Reading changes in a minibinder against FliT

The binder covers a largely helical surface of the bacterial flagellar protein FliT, where nonpolar side chains lie among polar and charged ones. Every structure and every effect on binding described here is computed, not measured.

Target: MNEKFQELKEIYQSIYNNTSEISSLIEKGVIDDIQNILDQRGVLIKKTQEITINISFSEDEKKEINNLIAKIKSIEDDNQEKMEKRKDFIKKELSKLNINQKAITAYKYEKDSDPRLIDSKE

Starting binder: MEEEEEEEEEELLRELRRAARRLRRVARRLAAGSGGARARVKVEFDVDPGFINVKVTFEFDGPPGPDFLELMNAVMYFFLLVLRYASQ

The two are predicted to dock like this:
């Protein structure tokens, strides 16, 4: 019981650290490095699912874990907002470049399961 | 050659569609496990060459748990792919 609770706590702390690192990478615009962190976080999340399947924790232990999860969620909500803003910034910059490909190719993409290779005009 | 760039775009688009399906699958699992709580995830996206309009909305009335974290991770993967696509 205590051993599994300590293991679980350490895993959630690692998830918290990964989530904070994602926040830093978004701020720096280092998008390519984020995937490795998501892969690591995914493995850790799977471990938490496996540990909790067959083990019952006390109410105090559950409260402590829920507090860690709430902290992780708070950071991730901010991460998602930052990613959304970054997407909107890129959209805005593309609009300034007067890229008209959107209308022509959107017609094709909306109809297809496999886009055609030669659909750029001009 | 533009043909290689178009094939890379199509591969990223296929990855985005797979990620959206995975996200919906996780959301269905979360909803099924709620035990009377409501869990909804809506993923909307339009794919245009050079840009993707994405909106992910989720509603969950229970406390966060490991399945919620899995959904959280899937949402971030989806955003990462969107940004990679937009940066091409």
């Amino acid at each position: 019981m205590n051993e599994k609770f300590q293991e679980l706590k350490e895993i959630y702390q690692s998830i918290y650290n990964n989530t904070s690192e994602i926040s830093s990478l978004i701020e720096k615009g280092v998008i390519d490095d984020i995937q490795n962190i998501l892969d690591q976080r995914g493995v850790l999340i799977k471990k938490t699912q496996e540990i909790t399947i067959n083990i019952s924790f006390s109410e105090d232990e559950k409260k402590e874990i829920n507090n860690l999860i709430a902290k992780i969620k708070s950071i991730e909500d901010d991460n998602q907002e930052k990613m959304e803003k970054r997407k909107d910034f890129i959209k805005k910059e593309l609009s300034k470049l007067n890229i008209n490909q959107k209308a022509i190719t959107a017609y094709k993409y909306e109809k297809d399961s496999d886009p055609r290779l030669i659909d750029s005009k001009e | 050659m533009e043909e290689e760039e178009e094939e890379e775009e199509e591969e990223l688009l296929r990855e985005l569609r797979r990620a959206a399906r995975r996200l919906r699958r996780v959301a269905r699992r979360l909803a099924a496990g709620s035990g009377g709580a409501r869990a909804r995830v809506k993923v909307e996206f339009d794919v245009d060459p050079g840009f993707i309009n994405v909106k992910v909305t989720f509603e969950f009335d229970g406390p966060p748990g490991p399945d919620f974290l899995e959904l959280m991770n899937a949402v971030m993967y989806f955003f990462l792919l969107v940004l990679r696509y937009a940066s091409q």

The binder's second helix supplies most of the starting interface. All changes are in the binder, and each mutant is built from and compared with the reference, the best design so far.

What is F45I likely to do to binding? Likely nothing. The phenylalanine, on the first strand, has no lasting contact with FliT, and isoleucine only grazes target I104 and A106 as the binder shifts. Little seems to depend on the ring.

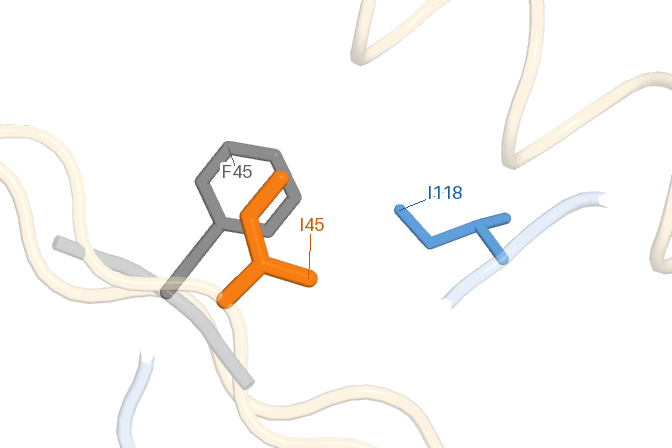
F45I near target I118, with the old binder overlaid on the new pose; in close-ups the old side chain is gray, the new one orange and target residues blue. Dashes in these pictures mark polar contacts in a single prediction; the text follows the consensus of the predictions, so the two can differ.

Does D46Y help or hurt predicted binding? Neither. On the same strand, an aspartate that misses FliT becomes a tyrosine that brushes target E110. Binder E9 gains a salt bridge to target K102, without evident benefit.

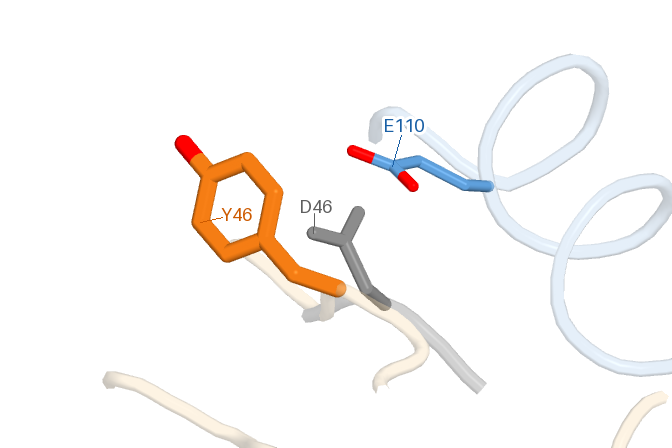
D46Y with target E110.

Is E15R+G35P+M72L predicted to gain or lose affinity? Neither; it stays about level. In the second helix, methionine 72 rests against target E76, and the similarly nonpolar leucine keeps that contact while adding target K73. The first-helix arginine just reaches target Q35, and loop position 35 stays clear of FliT.

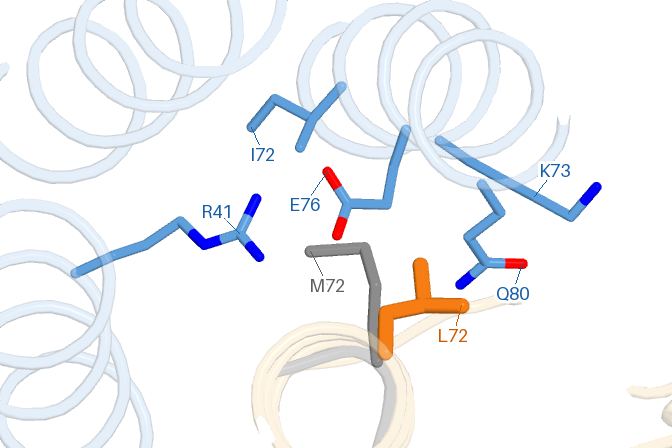
M72L with target R41, I72, K73, E76 and Q80.

True or false: with R84K, the binder is predicted to bind less well than the reference. False; it does about as well. Arginine and lysine both hydrogen-bond to target Q35 from this second-helix position, so either long, positive donor appears to serve.

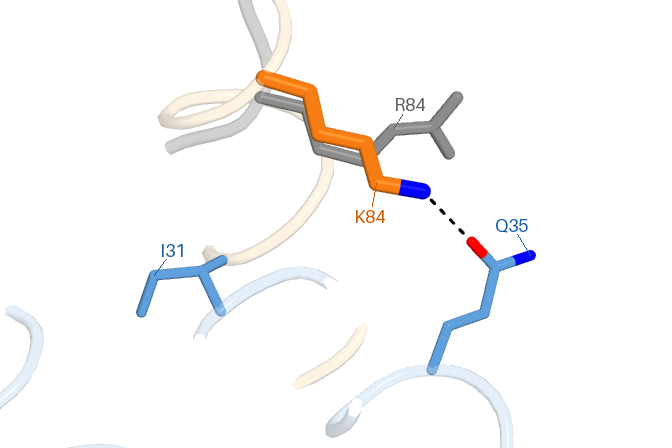
R84K with target I31 and Q35.

What is P49K+V54I+F58R likely to do to binding? Likely very little. Loop position 49 loses faint contacts with target Q101, K102 and T105, while isoleucine 54 skims target E84 and K87 as valine did. Arginine 58, also on the second strand, forms a new salt bridge with target D77, yet the set brings no net gain.

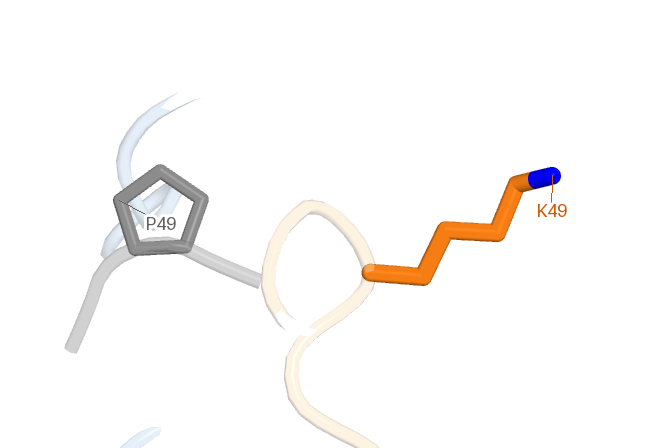
P49K, with the old binder overlaid on the new pose and no target residue close enough to draw.

Does F58H help or hurt in the prediction? Neither. Phenylalanine makes no regular contact here, and histidine only brushes target Q80. Position 58 looks peripheral, which would explain its tolerance of different chemistries.

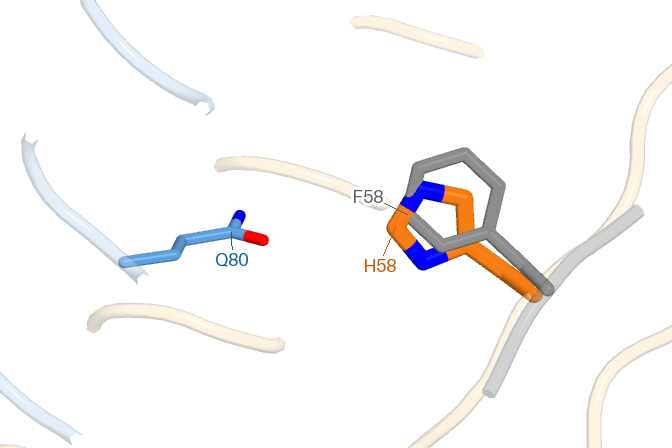
F58H with target Q80.

Is L69S+L83I+R84K expected to gain or lose affinity? It loses a great deal. All three lie in the second helix. Leucine 69 nestles among target Y12, I45 and I69, whereas small, polar serine keeps only I45. Isoleucine 83 trades target M83 for I31, and lysine 84 now scarcely reaches target Q35. Since R84K alone is tolerated, suspicion falls on the leucine replacements, especially the lost nonpolar packing at 69, though neither is tested alone.

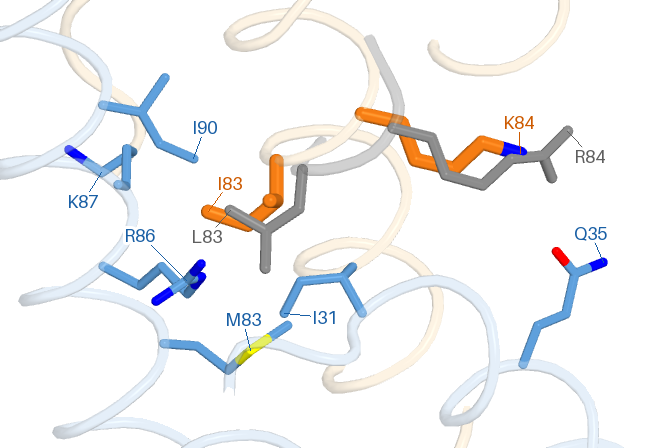
L83I and R84K with target I31, Q35, M83, R86, K87 and I90.

True or false: E6R weakens predicted binding. False; it is about the same. Neither charge at this first-helix position reaches FliT. The binder settles differently and its R84 gains a salt bridge to target D32, with no clear payoff.

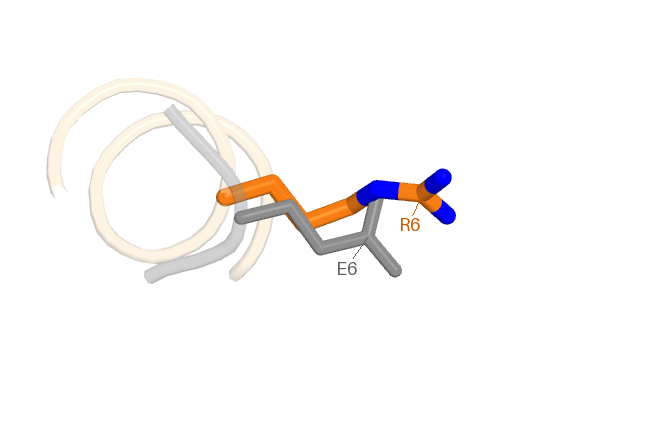
E6R, with the old binder overlaid on the new pose and no target residue near enough to show.

What is A86V likely to do to binding? Likely nothing. Near the end of the second helix, alanine lightly meets target I90 and L94, and the larger valine sits more firmly against I90. The extra bulk seems to fit without adding much.

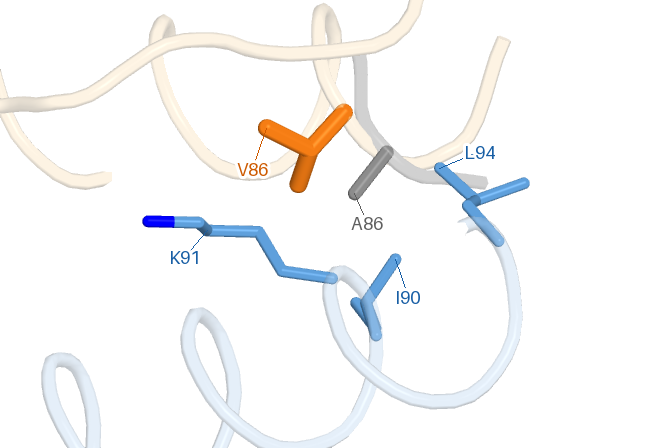
A86V with target I90, K91 and L94.

Does G35P+K42E+V82A help or hurt predicted binding? It helps. Proline 35 stays away from FliT, first-strand glutamate 42 newly grazes target I118, and shortening second-helix valine 82 removes its contact with target K87. Meanwhile, binder L83 gains packing against target I90, and binder R84 pairs with target D32. The helix may seat better, but no single change can take the credit. This mutant becomes the reference, and all three changes carry forward.

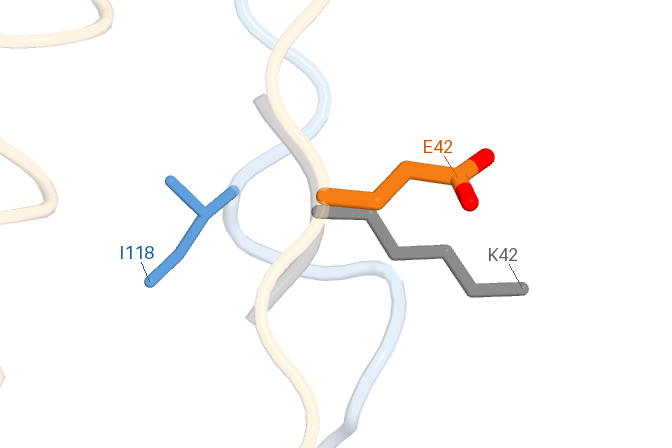
K42E with target I118.

Is L13S+P66E+S87N predicted to gain or lose affinity? It loses heavily. Serine 13, in the first helix, gives up leucine's contact with target K111. Early in the second helix, glutamate 66 hydrogen-bonds to target T52 in place of proline's contact with target Q49, while asparagine 87 leans more closely on target I90. Binder Y77 also loses its hydrogen bond to target Q35, and binder F79 its contact with target K87. The new contacts apparently cannot repay these losses.

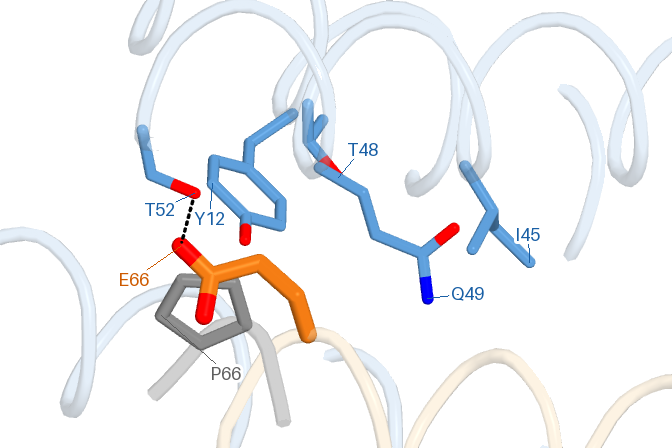
P66E with target Y12, I45, T48, Q49 and T52.

True or false: with V47P+E70F+Y77K, the binder is expected to bind less well than the reference. True. In the second helix, phenylalanine 70 lies against target I45, K46 and Q49 but cannot make glutamate's hydrogen bond to Q49. Lysine 77 keeps target L38 and forms a salt bridge with target D39, but surrenders tyrosine's packing and hydrogen bond with target Q35. Proline 47 loses a faint contact with target K108 and may disturb the first strand. Any of these could contribute.

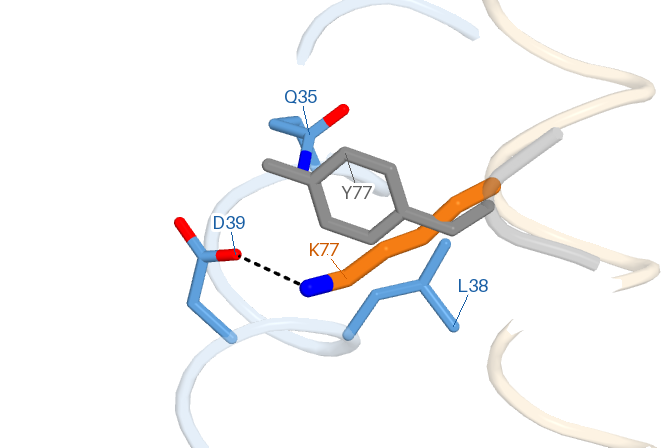
Y77K with target Q35, L38 and D39.

What is F79A likely to do to binding? Likely diminish it. From the second helix, the ring spreads across target M83, E84 and K87, while alanine hardly reaches M83. A large side chain probably matters here for covering the methionine and the carbon stems of its charged neighbours.

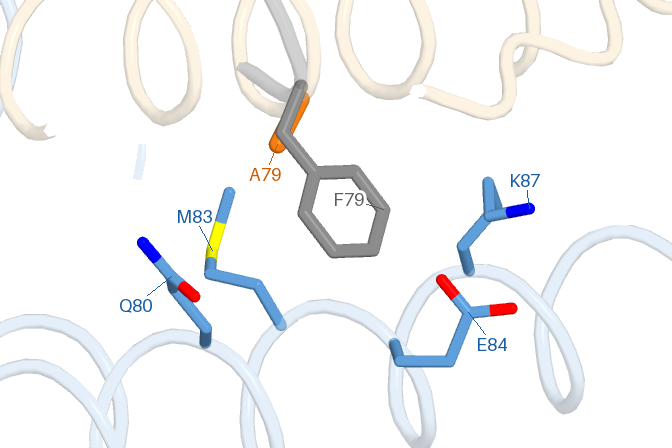
F79A with target Q80, M83, E84 and K87.

Does A32K+R38W+P66K help or hurt in the prediction? It hurts. First-helix position 32 and loop position 38 miss FliT both before and after. Lysine 66 meets target Q49 as proline did, but neighbouring binder D67 loses its hydrogen bond to that glutamine. Proline may help shape the start of the helix, although the other changes could also be responsible.

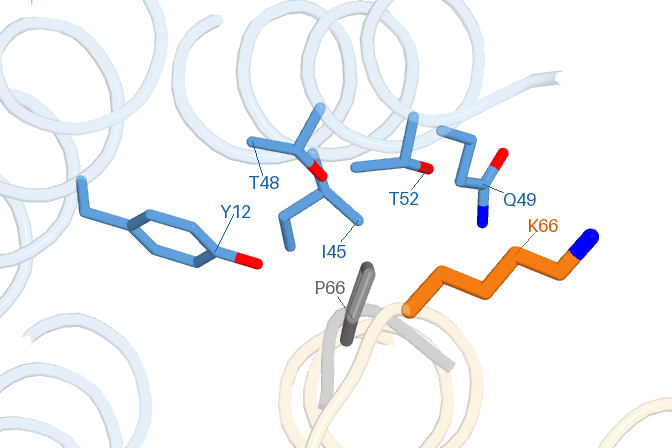
P66K with target Y12, I45, T48, Q49 and T52.

Is G33R predicted to gain or lose affinity? It gains. Neither glycine nor arginine touches FliT from this spot at the end of the first helix, and the repositioned binder actually loses packing between its L80 and target M83, and between its L83 and target I90. The contacts do not explain the gain, though arginine may steady the helix better than flexible glycine. G33R is kept in the new reference.

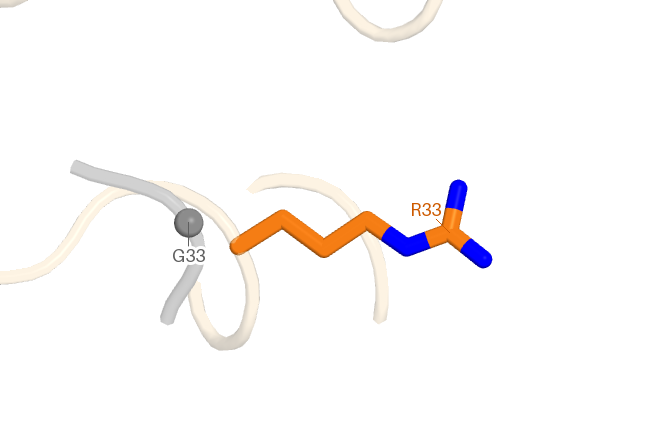
G33R, with no target residue close enough to draw.

True or false: D67Y lowers predicted affinity. True, and by a wide margin. Near the start of the second helix, aspartate hydrogen-bonds to target Q49, whereas tyrosine merely rests against it. The binder moves, and its second strand loses both the I52 contact with target K91 and the V54 backbone hydrogen bond to target K87. A small polar acceptor seems to hold this arrangement better than a bulky ring.

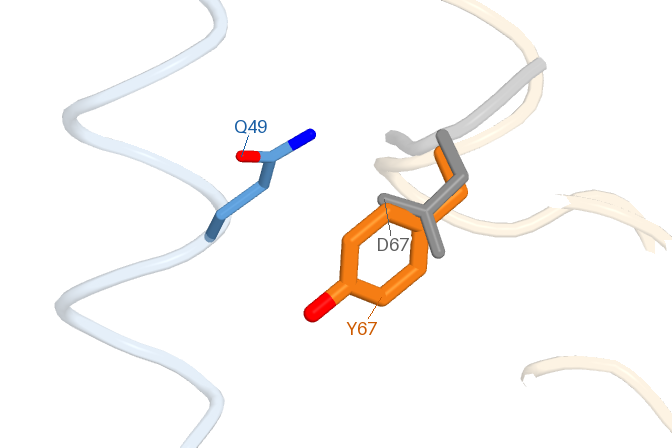
D67Y with target Q49.

What is L16F+I52L+P66S likely to do to binding? Likely diminish it sharply. First-helix position 16 remains out of contact, and serine 66 still meets target Q49. On the second strand, isoleucine 52 lies snugly against target K87 and K91, but leucine only skims target K91 and L94. Binder Y77 also lets go of target Q35. Looser strand packing or the missing proline could be at fault, as could crowding within the binder by phenylalanine.

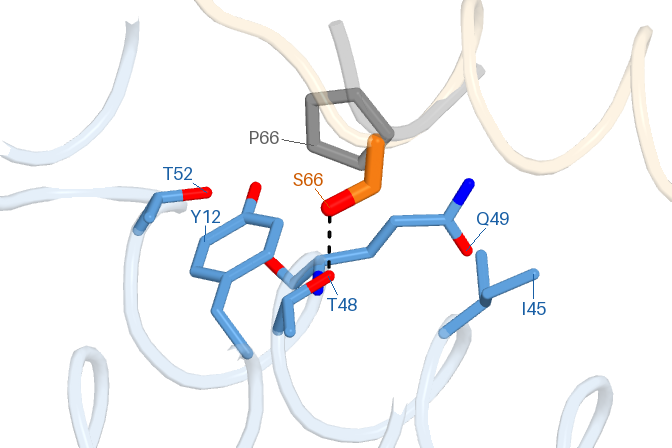
P66S with target Y12, I45, T48, Q49 and T52.

The best design overall is the starting binder with G33R+G35P+K42E+V82A. It is predicted to bind better than the start, with a confidently modelled interface.

Final binder: MEEEEEEEEEELLRELRRAARRLRRVARRLAARSPGARARVEVEFDVDPGFINVKVTFEFDGPPGPDFLELMNAVMYFFLLALRYASQ

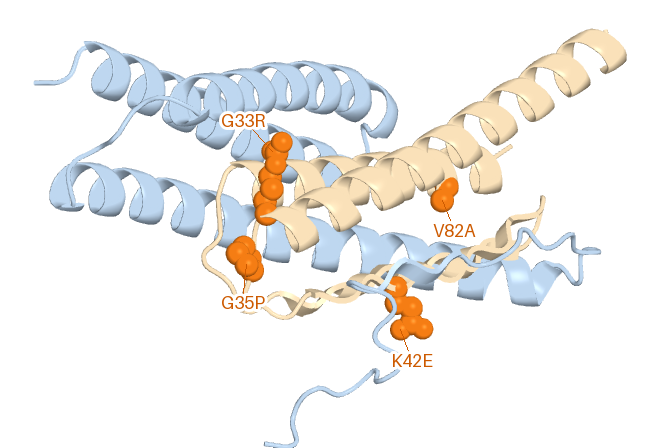
The whole final complex, with the target pale blue, the binder pale orange and side chains that differ from the start as orange spheres.

The predictions favor a binder helix that lays large nonpolar side chains along FliT: L69 against target Y12, I45, I69 and I72; M76 against target L38 and M83; F79 and L83 against target M83 and K87; and L80 against target I31 and I34. Polar partners complete the fit, with binder D67 and E70 bonding to target Q49, binder N73 to target R41 and the L38 backbone, and binder Y77 and R84 to target Q35. Lysine can also serve at 84.

The clearest things to avoid, on these predictions, are shrinking binder F79 and putting a bulky ring at binder D67. Keeping binder I52, P66, L69, E70, Y77 and L83 also looks prudent, though their replacements fare badly only in combination with other changes. New peripheral salt bridges bring no reliable benefit. The predicted gains come with changes outside or at the edge of the interface that leave its main side chains in place.